Side-chain swaps in an antibody Fv against the SIGIRR TIR domain

The binder covers a mixed surface of helices, strands and loops on the TIR domain of human single Ig IL-1-related receptor (SIGIRR). A helix presents hydrophobic side chains beside charged ones, aromatic residues lie on the strands, and the loops carry several arginines.

Target sequence: KLYDAYVSYSDCPEDRKFVNFILKPQLERRRGYKLFLDDRDLLPRAEPSADLLVNLSRCRRLIVVLSDAFLSRAWCSHSFREGLCRLLELTRRPIFITFEGQRRDPAHPALRLLRQHRHLVTLLLWRPGSVTPSSDFWKEVQLAL

Starting Fv: VH: QVQLQESGPGLVKPSETLSLTCTVSGFSVSSYDWHWVRQAPGKGLEWLGVIYYDGNTEYNTPFTSRLTISVDTSKNQFSLKLSSVTAADTAVYYCARFAFYDGPHWGQGTLVTVSS VL: EIVLTQSPDFQSVTPKEKVTITCRASQSVDILLHWYQQKPDQSPKLLIKHIDTLESGIPSRFSGSGSGTDFTLTINSLEAEDAATYYCQQGGVYPLTFGQGTKLEIK

Predicted starting complex, target first:
Amino acid sequence: KLYDAYVSYSDCPEDRKFVNFILKPQLERRRGYKLFLDDRDLLPRAEPSADLLVNLSRCRRLIVVLSDAFLSRAWCSHSFREGLCRLLELTRRPIFITFEGQRRDPAHPALRLLRQHRHLVTLLLWRPGSVTPSSDFWKEVQLAL
Amino acid sequence: QVQLQESGPGLVKPSETLSLTCTVSGFSVSSYDWHWVRQAPGKGLEWLGVIYYDGNTEYNTPFTSRLTISVDTSKNQFSLKLSSVTAADTAVYYCARFAFYDGPHWGQGTLVTVSS
Amino acid sequence: EIVLTQSPDFQSVTPKEKVTITCRASQSVDILLHWYQQKPDQSPKLLIKHIDTLESGIPSRFSGSGSGTDFTLTINSLEAEDAATYYCQQGGVYPLTFGQGTKLEIK
Repeated sequence: KLYDAYVSYSDCPEDRKFVNFILKPQLERRRGYKLFLDDRDLLPRAEPSADLLVNLSRCRRLIVVLSDAFLSRAWCSHSFREGLCRLLELTRRPIFITFEGQRRDPAHPALRLLRQHRHLVTLLLWRPGSVTPSSDFWKEVQLAL
Repeated sequence: QVQLQESGPGLVKPSETLSLTCTVSGFSVSSYDWHWVRQAPGKGLEWLGVIYYDGNTEYNTPFTSRLTISVDTSKNQFSLKLSSVTAADTAVYYCARFAFYDGPHWGQGTLVTVSS
Repeated sequence: EIVLTQSPDFQSVTPKEKVTITCRASQSVDILLHWYQQKPDQSPKLLIKHIDTLESGIPSRFSGSGSGTDFTLTINSLEAEDAATYYCQQGGVYPLTFGQGTKLEIK
């Protein structure tokens, strides 16, 4: 595998900040992982492009930054569900990073679906204290990779 | 729209326990971590601690022996108790939320005076 | 603990002039640095989150910049209502910490 993780995230400014200034430095510089970053093709999806499939096949794991902005762009209940099924065939135990506020009642349908499959996916919660390199968040990410 | 409202006595005697409640509107108290911050008159802001959504807490080091933060999900509230207060604990107390994407959000604050 | 040091502590400023307030962190705070405005008897009001993202409803004369340990809040054309105390805050490492504040007054 050419990369340790494929990172799917939206192109909104805050998601780009999270990925490029928090996630990437912590995983690449501090921990030596090699990441493939993609803010164009949002995963899961029912009909992935050929380029997406090639790039995903070069990665050991998948990380999805599941912000509300990501959800608003990627969610179609039928398409997301079919995409998740295909994703589980293509990658082992995809990693979904979730954020505070997403535990609201009722939860977003995509989050409920992921929780129903928590034995097949890794769900992690980001919070302010997670920036600290020794935090449980980074330990859980490393265990999942 | 989230709203945070602090309530409690404005006057507390030295050596007693300061007790405050923050009522959360617009979101379930279980959806976020919740914080207390205080500001002594004419002074800067001081973080006291946080209660995590799962009920665990973390306190700023000077307060670990005196501070208790708790949550009451049935009333959608979280609370602060600070024991053995002195005049140095006189401050405006704020409840707050510091989520990454939602950004910081603060209550209105309530002044608590510690005096005989 | 990350110490945030603001400069200046106090400034008296003529309307319509540019104002710059700095915040220096004792350690890198990455992007989790925020700026607040506080007026007497009010809670802190968020102006800018994550170094340079302007909060909804905040006038565009406010802007933020910086990286690593050095950060700046700028008010490009000061208005009378901007008289307040300004705080920087790091939100990434517990205990959460604040700068000591910068008080702006209008001449």

Numbering is sequential along each chain and follows no antibody scheme. Binder residues always carry the prefix VH or VL, and residues without a prefix belong to the target. Nothing here has been assayed: the structures and all effects on binding are computed predictions.

At the start, CDR-H1 and CDR-H2 cover E100, G101, R103 and R127, while CDR-H3 reaches D15, F18, F99 and W126. VL meets the helix from E14 to I22 and the stretch from P128 to V131. Each mutant is made from the best design so far and compared with it.

1. This mutant combines VH S31R, VL I31V and VL Y94F. The serine makes a backbone hydrogen bond with G101, the isoleucine rests on K17, F21 and I22, and the tyrosine covers P128 and G129. With these swaps, the complex is predicted to form about as readily, and the starting design stays. The arginine keeps the backbone bond and reaches R103 and R104, though near the like charge of R104. The valine loses F21 and the phenylalanine loses P128, so small gains and losses may cancel.

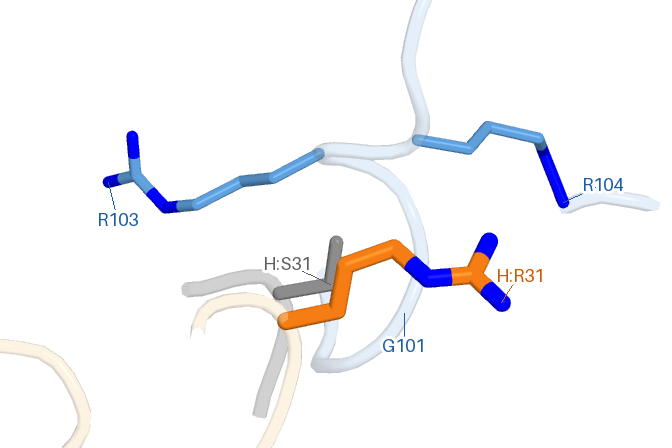
VH S31R beside G101, R103 and R104, with the old side chain gray, the new one orange and target residues blue. Dashes in these pictures mark polar contacts in a single prediction; the text follows the consensus of the predictions, so the two can differ.

2. VH Y101R and VH G103S both alter CDR-H3. The tyrosine lies against E14, D15, S67 and F99 and hydrogen-bonds to D15, while the glycine has no lasting contact. The pair is a large predicted loss for binding. The mutant cannot be placed reliably on the target, leaving its contacts unknown. Despite the acidic neighbours, arginine may be a poor substitute for a fitted ring, or serine may disturb the loop.

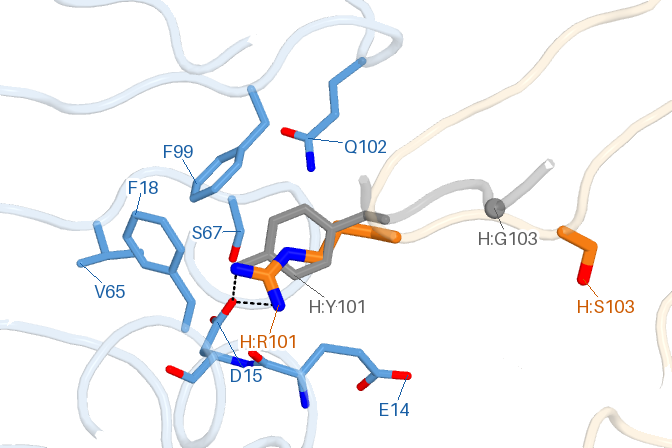
VH Y101R and VH G103S, with target residues including E14, D15, S67 and F99.

3. VL L32S replaces a CDR-L1 leucine that touches V131, and VL V93Y replaces a CDR-L3 valine that grazes T132. Predicted affinity following these swaps is probably lower. The serine makes no stable contact, while the tyrosine reaches V131 and VL D30 meets I22. The new ring may not fully make up for the leucine's hydrophobic packing.

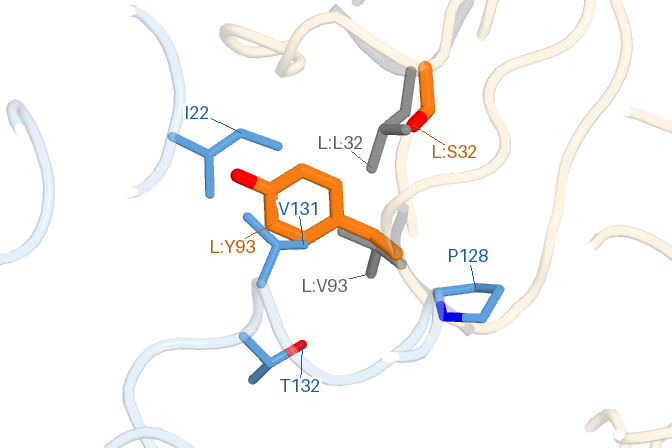
VL V93Y and VL L32S with I22, P128, V131 and T132.

4. VL T53K changes a CDR-L2 threonine that hydrogen-bonds to E14 and K17. If the binder undergoes this swap, its complex is expected to form far less readily. No dependable binding geometry emerges. Lysine could in principle pair with E14, but its length, or its positive charge beside K17, probably suits this site poorly.

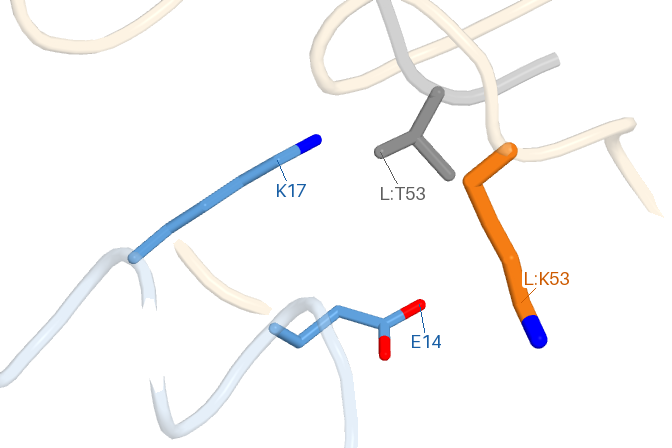
VL T53K with E14 and K17.

5. VH V29I, VH Y53D and VH Y101R span the three VH loops. The valine has no regular target contact. VH Y53 lies across R103, L125 and R127 and hydrogen-bonds to R103, and VH Y101 occupies its site by D15 and F99. Together the swaps are a large computed loss for binding, and the complex is too uncertain to interpret. Removing both rings plausibly strips away much packing. VH Y101R, shared with mutant 2, is a suspect, although neither mutant isolates it.

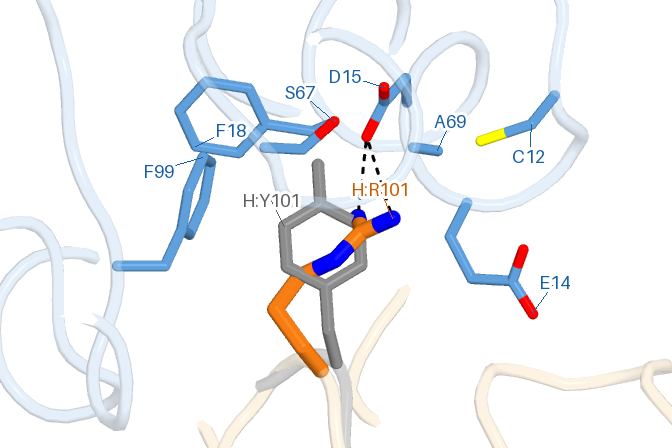
VH Y101R with target residues including E14, D15, F18 and F99.

6. In CDR-L3, VL G91W replaces a glycine that brushes P128, and VL Y94N removes the ring over P128 and G129. Modelled affinity turns out probably lower. The tryptophan meets V131, the asparagine holds no contact, and the binder shifts, rearranging the hydrogen bonds of CDR-H1. Moving bulk within this loop may be what unsettles the fit.

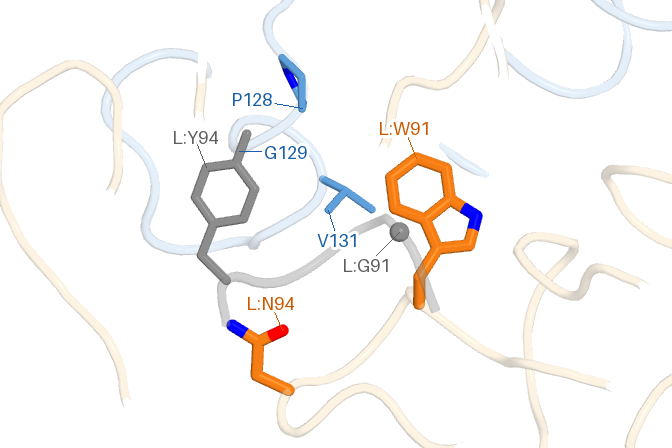
VL G91W and VL Y94N with P128, G129 and V131.

7. VL Y94D alone replaces the same tyrosine over P128 and G129. With aspartate here, the complex is predicted to form far less readily, and its arrangement is unresolved. Proline and glycine offer no charge to balance a carboxylate, so the likely cost is an unpaired acid on top of the lost packing.

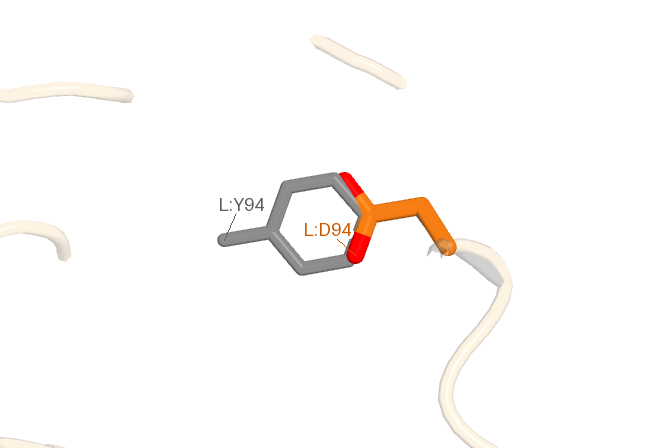
VL Y94D, with the old binder laid onto the new pose and no target residue near enough to draw.

8. VH D54E lengthens a CDR-H2 acid that has no steady partner, and VL V93T changes the valine at the edge of T132. The pair is a predicted gain for binding, and this mutant becomes the best design so far. The glutamate forms a salt bridge with R127, the threonine still only skims T132, and VL Y94 loses its packing with P128. An extra methylene bringing the charge within reach of R127 is the likelier explanation, though the swaps are not tested separately.

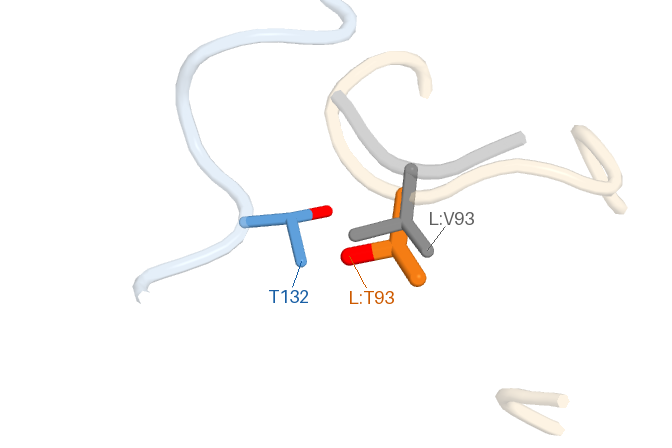
VL V93T beside T132.

9. VL D30I replaces a CDR-L1 aspartate that now sits against V131. Computed affinity following the swap turns out higher, and it is carried forward. The isoleucine keeps the V131 contact, while VH F100 gains I22 and VL Y94 draws back from G129. A hydrocarbon side chain probably suits a valine neighbour better than a carboxylate, which is costly to strip of water.

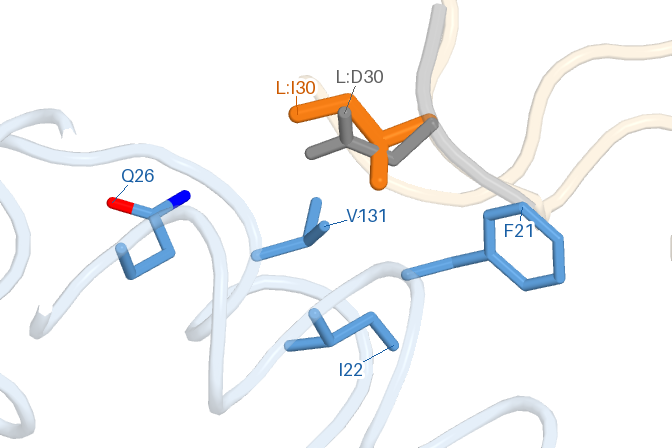
VL D30I with F21, I22, Q26 and V131.

10. VL I30Q exchanges that isoleucine on V131 for a neutral, polar residue. If the binder takes this swap, its complex is expected to form less readily, so the isoleucine stays. Glutamine only brushes F21, I22, Q26 and V131. Some contacts appear elsewhere, but VH F100 loses I22 and VL L32 loses P128. Together with mutant 9, this suggests that the position favors hydrophobic character beyond the mere absence of charge.

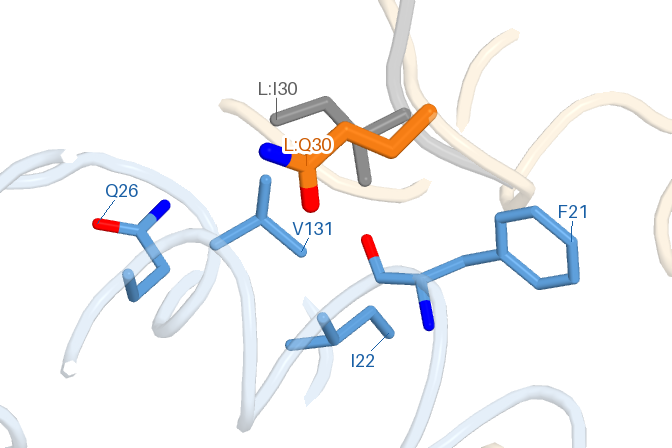
VL I30Q with F21, I22, Q26 and V131.

11. VL I31Y, VL T53D and VL G92F alter all three VL loops. The isoleucine touches K17, F21 and I22, the threonine hydrogen-bonds to E14 and K17, and the glycine lies loosely by P128, G129, V131 and T132. The set is a slight predicted gain for binding, and all three swaps are kept. The tyrosine retains the isoleucine's partners and adds F18, both packing against it and hydrogen-bonding to its backbone. The phenylalanine meets V131, which VL I30 leaves. The aspartate gives up the threonine's bonds and sits against the like charge of E14, which may offset part of the added packing.

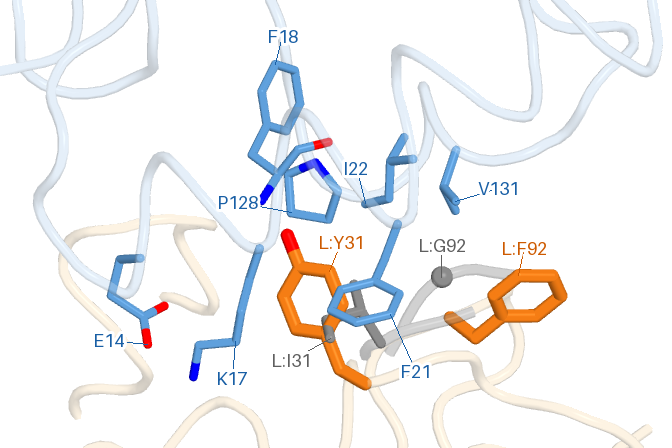
VL I31Y and VL G92F with target residues including K17, F18, F21, I22 and V131.

12. This mutant carries VH G103S, VL Y31I and VL Y94E. The glycine has no settled contact, VL Y31 lies along the helix at F18, and VL Y94 now only grazes P128 and G129. Predicted affinity turns out far lower, with no trustworthy model of the complex. Earlier designs accommodate VL I31, so its return seems an insufficient cause. The acid at VL 94 echoes mutant 7, although the serine may also contribute.

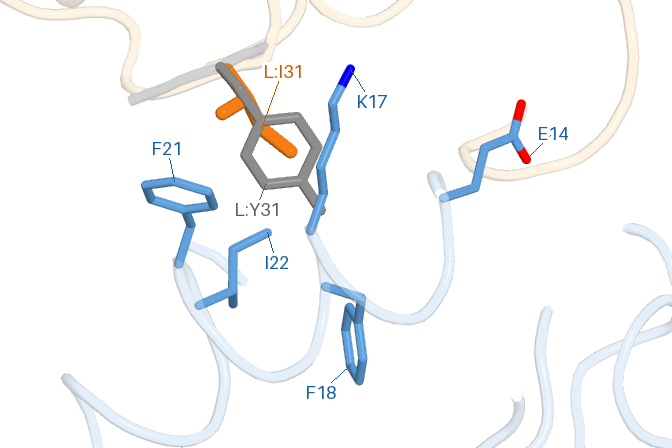
VL Y31I with E14, K17, F18, F21 and I22.

13. VH G103S now accompanies VL Y31P and VL F92G, which replace the tyrosine on the helix and the phenylalanine on V131. With these swaps, the complex is predicted to form far less readily. The binder's position is uncertain, so contacts cannot explain the result. Besides removing two rings, the swaps all add or remove a glycine or proline and could reshape the loops.

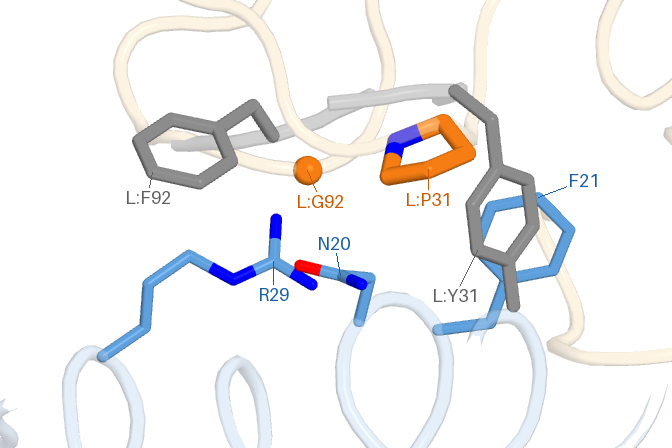
VL Y31P and VL F92G with N20, F21 and R29, the old binder laid onto the new pose.

14. VH F100Y adds a hydroxyl to the CDR-H3 ring nestled among F18, I22, F99 and W126. This single swap is a large modelled loss for binding, and no convincing bound structure results. The pocket is nonpolar and probably offers the hydroxyl neither room nor a hydrogen-bond partner. A swap that looks conservative in sequence can be drastic in such surroundings.

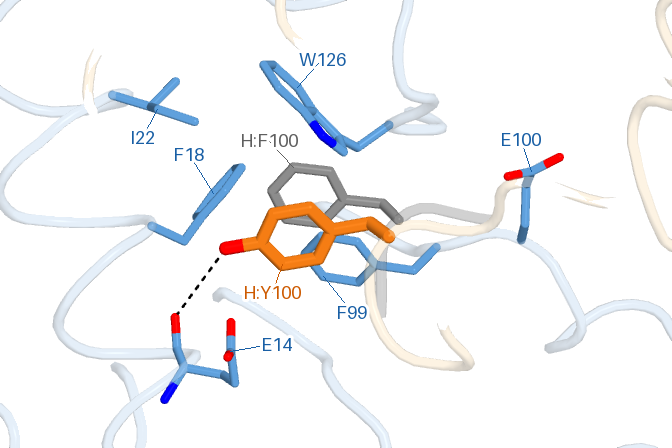
VH F100Y with target residues including F18, I22, F99 and W126.

15. VL F92N replaces the CDR-L3 ring on V131 with a small amide. Computed affinity turns out about unchanged, and the best design so far keeps phenylalanine. The asparagine touches P128 and VL Y94 settles back onto P128 and G129, while VH loses some packing with I22, R104 and R127. The ring at VL 92 seems dispensable, perhaps because these changes balance.

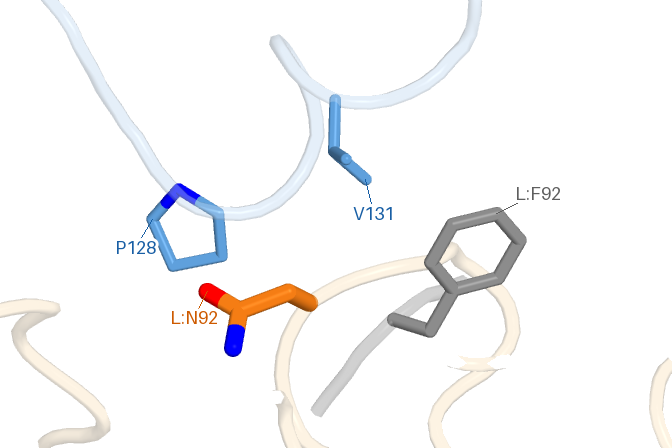
VL F92N with P128 and V131.

16. VL I30Q and VL Y31P change neighbours in CDR-L1. The isoleucine now rests on F21, and the tyrosine spans K17, F18, F21 and I22. If the binder undergoes both swaps, its complex is expected to form less readily. Glutamine still reaches F21, but proline loses both the packing and the hydrogen bond with F18, and VH F100 slips off I22 and W126. Both swaps may loosen the hold on the helix, since glutamine alone is already unfavorable in mutant 10.

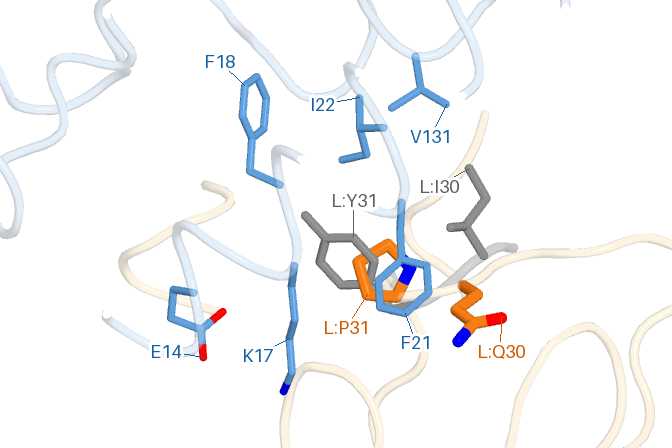
VL Y31P and VL I30Q with target residues including K17, F18, F21 and I22.

17. VH S31T, VH Y32D and VH F98I come together. The serine has a backbone-mediated hydrogen bond with R103, the tyrosine covers E100 and G101, and the CDR-H3 phenylalanine lightly touches E100 and P128. The combination is a large predicted loss for binding, and the binder's placement is unreliable. Aspartate beside E100, which already has VH D33 nearby, could cause repulsion, but the other swaps cannot be excluded.

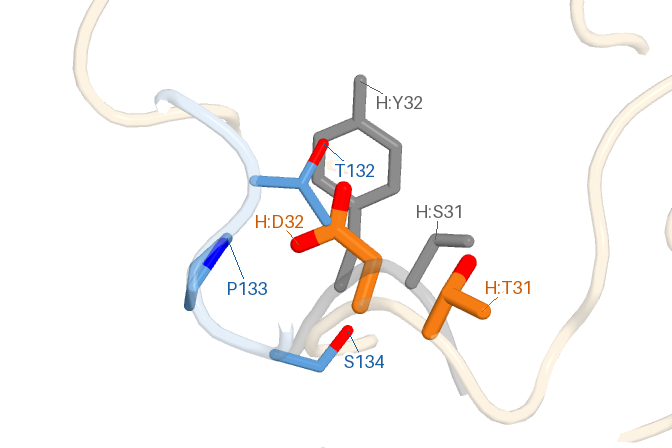
VH S31T and VH Y32D with T132, P133 and S134, the old binder laid onto the new pose.

18. VH Y52Q replaces a CDR-H2 ring lying against R127, and VH F100L replaces the ring among F18, I22, F99 and W126. Modelled affinity following the pair turns out lower. Glutamine stays on R127 and adds a hydrogen bond, but neighbouring VH Y53 loses L125 and R127. Leucine keeps its place in the pocket without reaching I22. Thinner packing at either site could account for the decline.

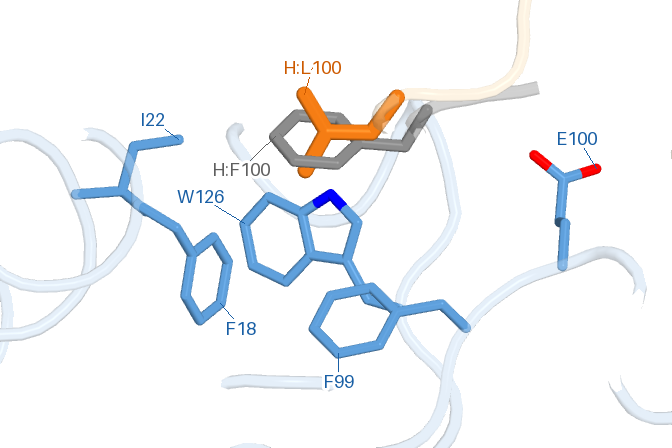
VH F100L with F18, I22, F99, E100 and W126.

The best design overall is mutant 11, which carries VH D54E, VL D30I, VL I31Y, VL T53D, VL G92F and VL V93T. It is predicted to bind far better than the starting Fv, and its interface is modelled with confidence.

Final Fv: VH: QVQLQESGPGLVKPSETLSLTCTVSGFSVSSYDWHWVRQAPGKGLEWLGVIYYEGNTEYNTPFTSRLTISVDTSKNQFSLKLSSVTAADTAVYYCARFAFYDGPHWGQGTLVTVSS VL: EIVLTQSPDFQSVTPKEKVTITCRASQSVIYLLHWYQQKPDQSPKLLIKHIDDLESGIPSRFSGSGSGTDFTLTINSLEAEDAATYYCQQGFTYPLTFGQGTKLEIK

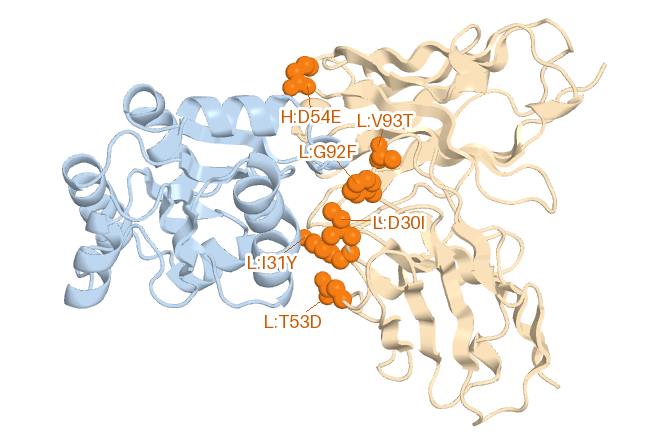
The whole final complex, with the target pale blue, the binder pale orange and side chains that differ from the start as orange spheres.

Against this target, the predictions favor a hydrophobic centre with well-matched charges around it. VH 100 does best as phenylalanine among F18, I22, F99 and W126, with VH Y101 beside it bonding to D15. Along the helix, the favored design has a hydrophobic residue at VL 30, a tyrosine at VL 31 that reaches the F18 backbone, and leucine at VL 32. It keeps tyrosines at VH 32, 52 and 53 over E100, R103 and R127, and has an acid at VH 54 long enough to reach R127. Several of these preferences rest on combined swaps, and those at VH 100 and VL 30 have direct support from single ones. VL 92 accepts either phenylalanine or asparagine, and VL 94 appears best left aromatic.

The predictions argue most clearly against an added hydroxyl at VH 100, lysine at VL 53 and an acid at VL 94. Arginine at VH 101, serine at VH 103, aspartate at VH 32 or VH 53 and proline at VL 31 also merit caution, although each appears only alongside other swaps.